The target is human Actin-related protein 3C.

Target sequence: ASWTSRQVGERTLTGIVIDSGDGVTHVIPVAEGYVIGSCIKHIPIAGRDITYFIQQLLREREVGIPPEQSLETAKAIKEKYCYICPDIVKEFAKYDVDPQKWIKQYTGINAINQKKFVIDVGYERFLGPEIFFHPEFANPDSMESISDVVDEVIQNCPIDVRRPLYKMEQIPLSYPQGHGFHPLSPPFH

Starting minibinder sequence: GPPPPQKVRSRIPLPPDVEERLVRRARENRGEIVVVRARIGDYIYEFLVLNTGRNIHIIQLRHRRQ

The two are predicted to dock like this:
Amino acid sequence: ASWTSRQVGERTLTGIVIDSGDGVTHVIPVAEGYVIGSCIKHIPIAGRDITYFIQQLLREREVGIPPEQSLETAKAIKEKYCYICPDIVKEFAKYDVDPQKWIKQYTGINAINQKKFVIDVGYERFLGPEIFFHPEFANPDSMESISDVVDEVIQNCPIDVRRPLYKMEQIPLSYPQGHGFHPLSPPFH
Amino acid sequence: GPPPPQKVRSRIPLPPDVEERLVRRARENRGEIVVVRARIGDYIYEFLVLNTGRNIHIIQLRHRRQ
């Protein structure tokens, strides 16, 4: 999967492409349609880490998931319900105002007894992917967010492309469609 | 009319003294996200705490034996 940042109305591809797999995420600078390959960096946070964090959040609140199905349930929840939000404080406020719209239910089948189990999925929907921006939520020893890596990538780029890339950095990033993630709204600035 | 009183949102029960401390941190940091550590019994818990204005959210991130 890959992600891009883009200002509303821009017609040429200039910005940062985030290409996230299961184990590693690449941060790829693009200027006027050309990849600046020498400046690509990677982050050791990817889809698997989001799955693990969702699993941990669900376990901490005792939601009734069969223990042997915990990881696969978290993976399914990630793929079906998760999304990147622009500002988690404002996102929590949406759930405060209209919980029926935002809180989803996941239904699974207990593999041992073949009975359904149902759990509510709330803030996990946006907190999971938030570890790209706040890795300390998942690992207290983490120090470098995706924002920090993007800054490093841009600083390593040729000087003539830095200003256009920094301008695009202020736009929130979005996940690719098709895995329970959708592009976010235009920038807040 | 005046806004309704803030509601504390936590999906786990908290000892009253821990909740009061977390609520205080949330009130001091409105609109910000903070991670707060607290001892409950033999465990150190880490909470994500935020104040959205309408609610104070307290989310248990993890715990470990001290």
């Amino acid at each position: 999967a890959s992600w891009t940042s883009r200002q509303v109305g821009e017609r040429t591809l200039t910005g940062i492409v985030i290409d996230s797999g299961d184990g590693v995420t690449h941060v790829i600078p693009v200027a006027e349609g050309y990849v600046i390959g020498s400046c690509i960096k990677h982050i050791p946070i990817a889809g698997r880490d989001i799955t693990y964090f969702i699993q941990q959040l669900l376990r901490e609140r005792e939601v009734g998931i069969p223990p042997e199905q915990s990881l696969e349930t978290a993976k399914a929840i990630k793929e079906k319900y998760c999304y990147i939000c622009p500002d988690i404080v404002k996102e929590f406020a949406k759930y405060d105002v209209d919980p029926q719209k935002w809180i989803k239910q996941y239904t699974g089948i207990n593999a041992i007894n073949q009975k359904k189990f149902v759990i509510d999925v709330g803030y996990e929907r946006f907190l999971g992917p938030e570890i790209f921006f706040h890795p300390e939520f998942a690992n207290p020893d983490s120090m470098e967010s995706i924002s920090d890596v993007v800054d490093e990538v841009i600083q390593n780029c040729p000087i003539d492309v830095r200003r256009p890339l920094y301008k695009m950095e202020q736009i929130p990033l979005s996940y690719p469609q098709g895995h329970g993630f959708h592009p976010l709204s235009p920038p807040f600035h | 009319g005046p806004p309704p009183p803030q509601k504390v949102r936590s999906r786990i029960p908290l000892p009253p003294d821990v909740e009061e401390r977390l609520v205080r941190r949330a009130r001091e940091n409105r609109g910000e996200i903070v991670v707060v550590r607290a001892r409950i019994g033999d465990y150190i818990y880490e909470f994500l705490v935020l104040n959205t204005g309408r609610n104070i959210h307290i989310i248990q991130l993890r715990h470990r034996r001290q």

The structures and binding effects described here come from a structure prediction model, so they are plausible guesses and have not been measured.

## Variant 1: position 63

The first mutation is H to V at position 63, on the binder's fourth strand, where the histidine forms a hydrogen bond with the target's E60.

Predicted affinity is far lower, and the starting design remains the running best. The binder can no longer be placed reliably on the target. Valine's side chain cannot form hydrogen bonds, so losing the link to E60 is a likely cause.

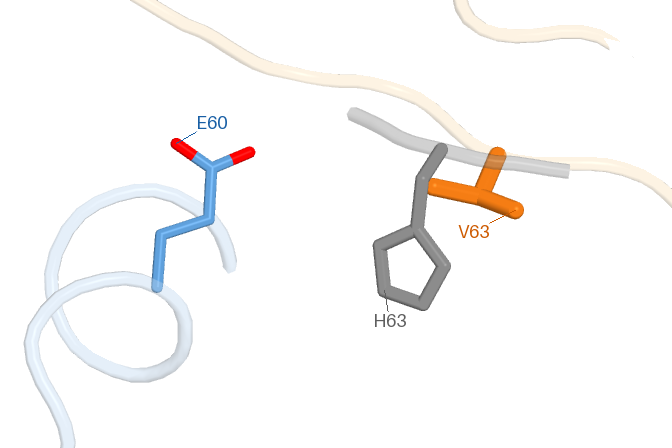
H to V at position 63 near the target's E60, with the old side chain in gray, the new one in orange and target residues in blue. Each close-up shows one of several predicted models, with close polar atoms joined by dashes; the description keeps to bonds found in a majority of the models.

## Variant 2: position 48

On the third strand, L to I at position 48 reshapes a side chain that rests against the target's F137.

The mutation is predicted to be neutral and is not kept. Isoleucine still meets F137, suggesting that either of these equally sized hydrophobic residues can cover the ring.

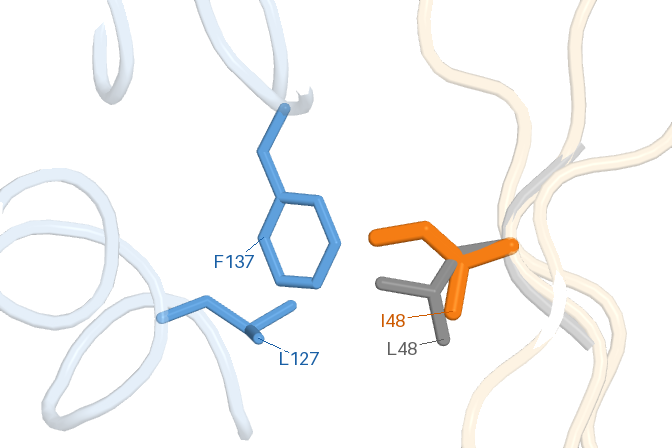
L to I at position 48, with the target's L127 and F137.

## Variant 3: position 59

Next comes I to L at position 59, where the fourth strand touches two aromatic target residues, F92 and Y123.

This is predicted to weaken binding, so isoleucine stays. Leucine reaches both rings, while contacts around the target's D96 rearrange: the binder's R9 gains a salt bridge and its T52 loses a hydrogen bond. Shape may be the issue, since isoleucine branches next to the backbone, a feature that suits strands, and leucine branches farther out.

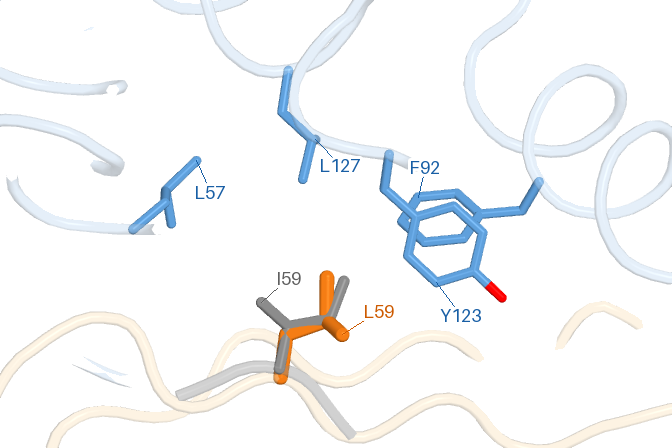
I to L at position 59, among the target's L57, F92, Y123 and L127.

## Variant 4: position 48

With L to S at position 48, a small polar residue replaces the leucine lying against the target's F137.

The predicted effect is strongly negative, and leucine is retained. No dependable bound arrangement emerges. Given that isoleucine is tolerated here, the position probably needs hydrophobic bulk that serine cannot supply.

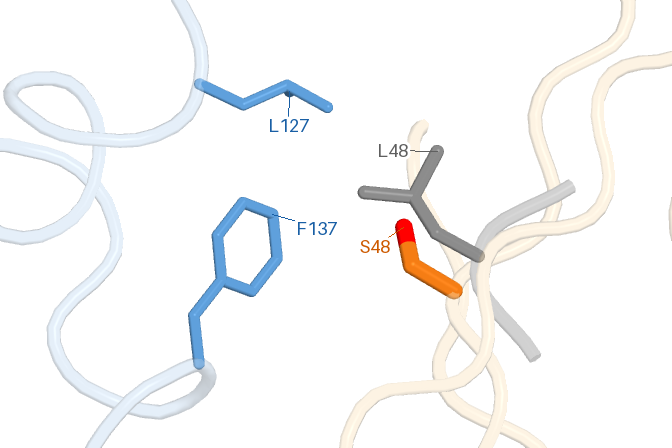
L to S at position 48, with the target's L127 and F137.

## Variant 5: position 60

This variant carries Q to P at position 60, in the fourth strand. The glutamine lies against the target's E60 and forms a hydrogen bond with it.

Predicted affinity is much higher, making this the running best. Proline touches E60 without the hydrogen bond. Elsewhere, the binder's L48 and T52 gain contacts with the target's L127 and A93, respectively, while its R11 loses a salt bridge to E124. Proline restricts the backbone and may hold this stretch in a shape that seats the binder better.

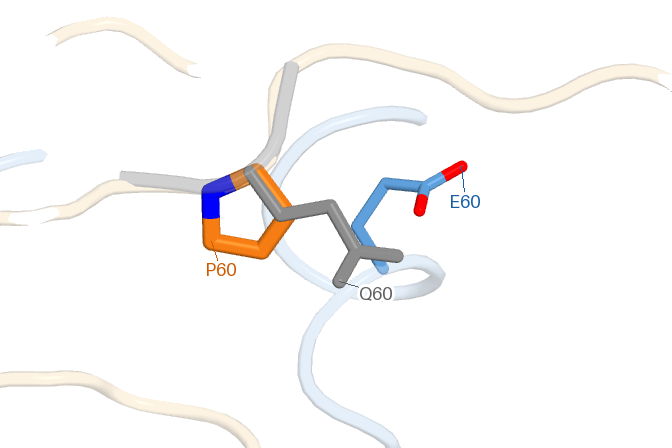
Q to P at position 60, beside the target's E60.

## Variant 6: position 61

One residue along, L to A at position 61 trims a leucine that contacts the target's F53 and makes a backbone hydrogen bond to Q56.

The mutation is predicted to be highly deleterious and is dropped. Alanine only grazes the surrounding target residues, and other binder contacts with the target's V89 and L127 disappear. A lone methyl group probably leaves the space beside F53 underfilled.

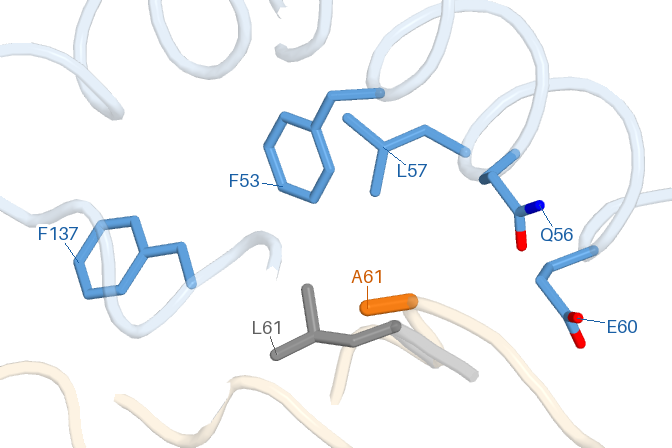
L to A at position 61, among the target's F53, Q56, L57, E60 and F137.

## Variant 7: position 33

On the second strand, I to P at position 33 replaces a residue nestled against the target's I88, V89 and F137.

Predicted affinity is lower, so the running best is unchanged. Proline keeps I88 and F137 but trades V89 for the target's H134, and the binder's T52 loses its contacts. Proline lacks the backbone NH used in strand pairing, so here it may distort the sheet.

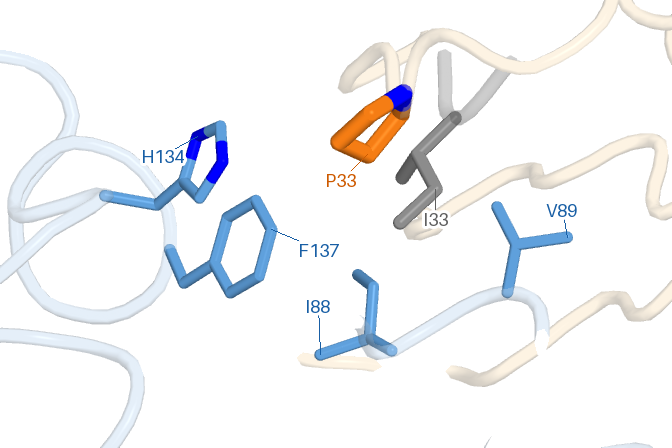
I to P at position 33, with the target's I88, V89, H134 and F137.

## Variant 8: position 55

The mutation N to R at position 55 falls in a binder loop, where asparagine touches the target's D96 and donates a hydrogen bond to it.

It is predicted to strengthen binding and joins P60 in the running best. Arginine lies against D96 and forms a salt bridge with it. Either the positive charge or the larger contact surface could help, and this variant cannot separate the two.

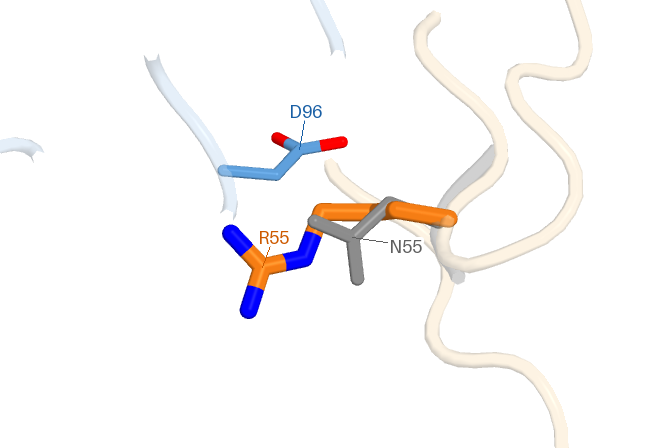
N to R at position 55, beside the target's D96.

## Variant 9: position 50

Back on the third strand, L to V at position 50 shortens a side chain that meets the target's V89 and F92.

The predicted effect is slightly positive, and valine is carried forward. It touches the same residues, so the contacts do not explain the gain. Valine's preference for strands may contribute.

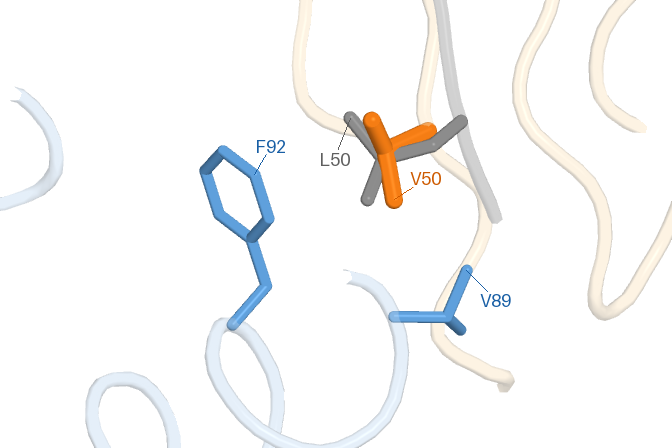
L to V at position 50, with the target's V89 and F92.

## Variant 10: position 61

Here L to K at position 61 puts a long, charged side chain where leucine leans on the target's F53.

Binding is predicted to weaken, and leucine stays. Lysine leaves F53 for the target's F137, touching it and hydrogen bonding to its backbone, while its own backbone bonds to the target's Q56. Together with the alanine result, this suggests that hydrophobic contact with F53 is hard to replace.

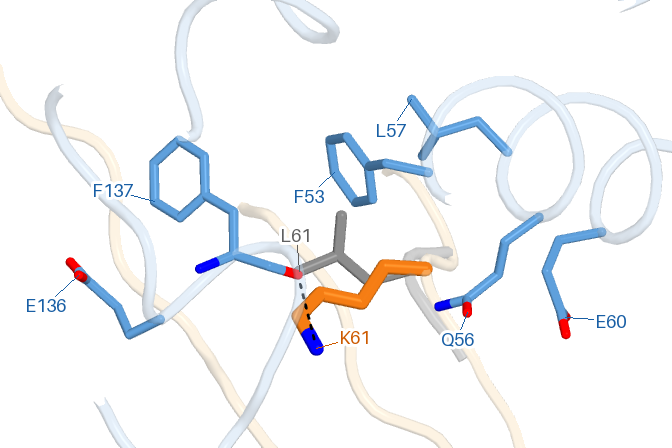
L to K at position 61, among the target's F53, Q56, L57, E60, E136 and F137.

## Variant 11: position 59

An aromatic ring enters with I to F at position 59, replacing the isoleucine that sits against the target's F92 and Y123.

Predicted affinity falls sharply, and the variant is set aside. Phenylalanine keeps Y123 but loses F92, reaching the target's L57, E124 and L127 instead. The ring is probably too bulky for the original fit and, like leucine, it lacks a branch next to the backbone.

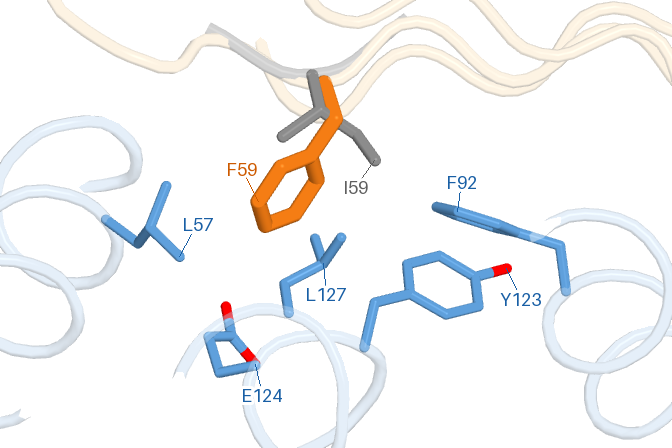
I to F at position 59, among the target's L57, F92, Y123, E124 and L127.

## Variant 12: position 63

The next mutation is H to R at position 63. In the running best, histidine rests on the target's E60 and hydrogen bonds to it through both backbone and side chain.

The predicted effect is negative, so histidine remains. Although arginine could in principle pair with glutamate, it hardly contacts E60. Since valine also does poorly, the site seems to depend on histidine's particular reach and bonding geometry.

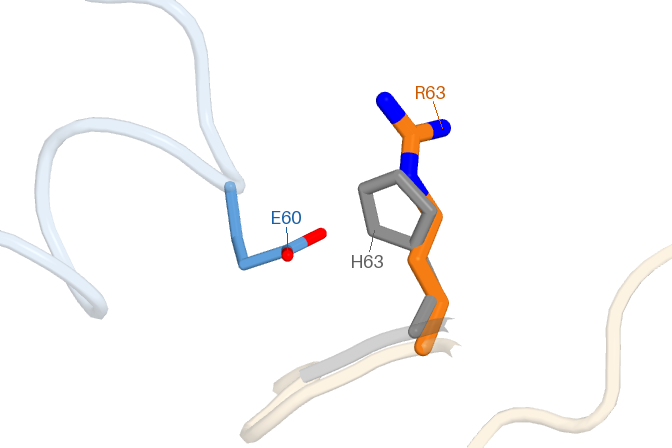
H to R at position 63, near the target's E60.

## Variant 13: position 59

With I to V at position 59, the side chain touching the target's F92 and Y123 loses one carbon.

Predicted affinity is essentially unchanged, and the running best keeps isoleucine. Valine contacts both rings. Alongside the leucine and phenylalanine results, this supports a preference for compact residues branched at the beta carbon.

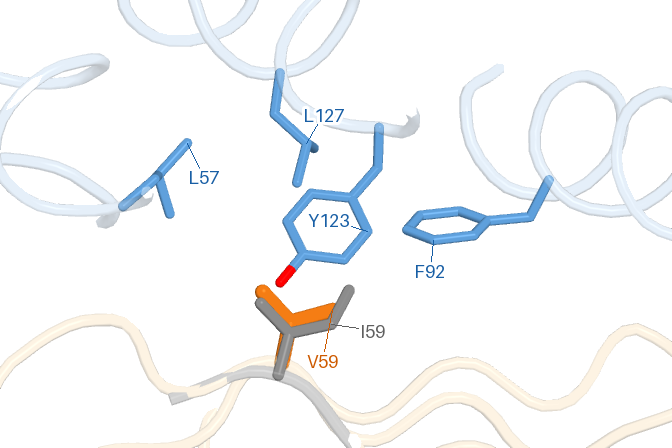
I to V at position 59, among the target's L57, F92, Y123 and L127.

## Variant 14: position 54

The mutation R to E at position 54 reverses the charge of a loop residue that only brushes the target's D96 and V97.

It is predicted to be neutral and is not adopted. Glutamate makes no consistent contact with the target, so this position is probably too peripheral for its charge to matter much.

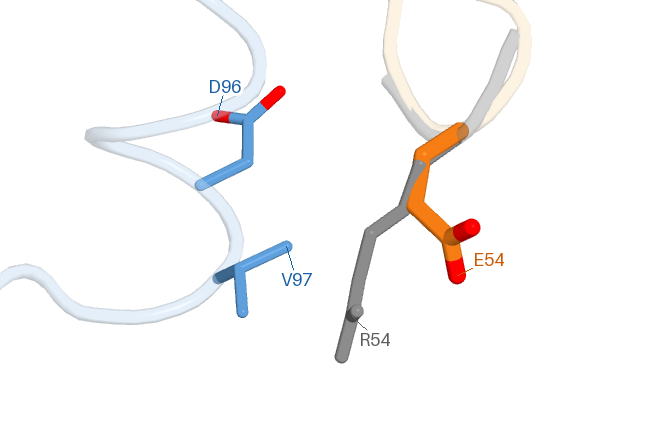
R to E at position 54, near the target's D96 and V97.

## Variant 15: position 55

In the same loop, R to Y at position 55 replaces the arginine that forms a salt bridge with the target's D96.

Predicted binding holds about steady, and arginine is retained. Tyrosine still lies against D96, without a salt bridge. Arginine's earlier advantage over asparagine may therefore owe more to size than to charge.

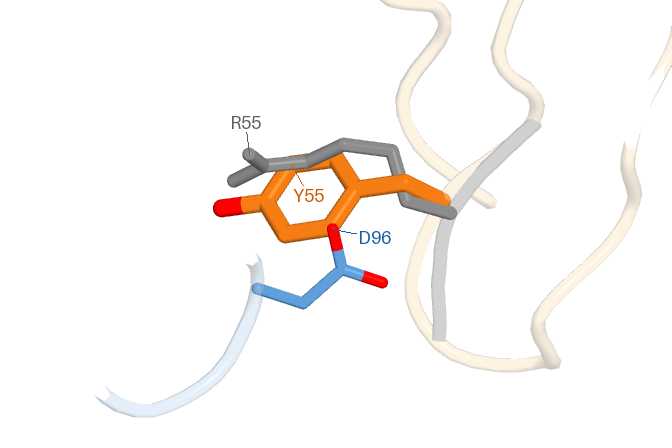
R to Y at position 55, beside the target's D96.

## Variant 16: position 52

This variant makes the loop mutation T to A at position 52. Threonine touches the target's F92 and A93 and hydrogen bonds to D96.

The predicted effect is neutral, leaving threonine in place. Alanine preserves the F92 and A93 contacts and gives up the hydrogen bond, which apparently contributes little.

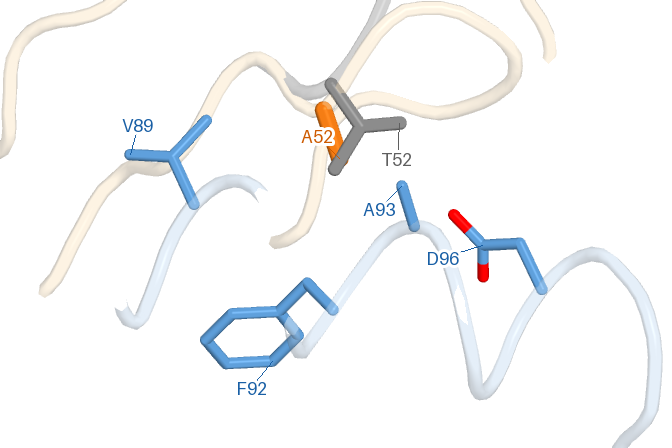
T to A at position 52, with the target's V89, F92, A93 and D96.

## Variant 17: position 11

In a loop near the binder's N terminus, R to Q at position 11 replaces an arginine that contacts the target's Y123.

The mutation is predicted to be slightly beneficial and enters the running best. Glutamine settles against the target's R61, and the binder's H57 gains a hydrogen bond to Y123. That bond may account for the gain, as may the removal of a positive charge near R61.

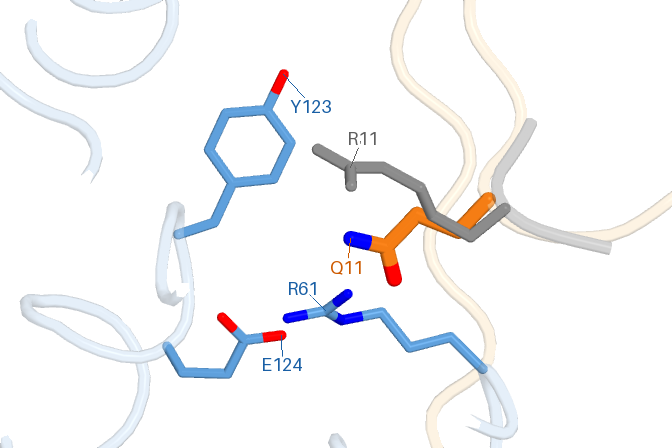
R to Q at position 11, with the target's R61, Y123 and E124.

## What the predictions favor

The best design overall combines Q to P at position 60, N to R at position 55, L to V at position 50 and R to Q at position 11. Its predicted affinity is far higher than the starting design's, and its interface is modelled with confidence.

Final sequence: GPPPPQKVRSQIPLPPDVEERLVRRARENRGEIVVVRARIGDYIYEFLVVNTGRRIHIIPLRHRRQ

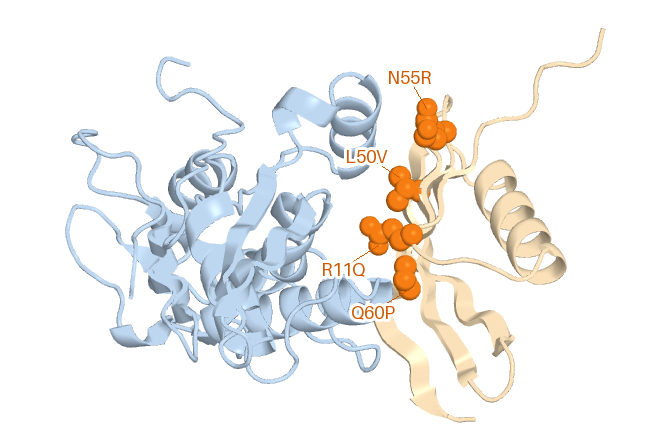
The final complex, with the target in pale blue, the binder in pale orange and the mutated side chains as orange spheres.

The predictions favor a binder whose strands lay well-fitted hydrophobic side chains across the target's helices. Binder position 48 needs bulk against F137, from leucine or isoleucine, and position 61 does best with leucine against F53. Position 59 prefers isoleucine or valine against F92 and Y123. Isoleucine suits position 33, beside I88, V89 and F137, and valine has a slight edge at position 50, beside V89 and F92.

Two acidic target residues also shape the preferences. At E60, the predictions favor a hydrogen-bonding histidine at binder position 63 and proline at position 60, the largest predicted gain. At D96, they favor a large residue at binder position 55, either arginine or tyrosine. Elsewhere, glutamine is mildly preferred to arginine at position 11, while positions 52 and 54 tolerate the mutations tried.

The changes to avoid, by these predictions, are small or polar residues at positions 48 and 61, leucine or phenylalanine at 59, valine or arginine at 63, and proline at 33.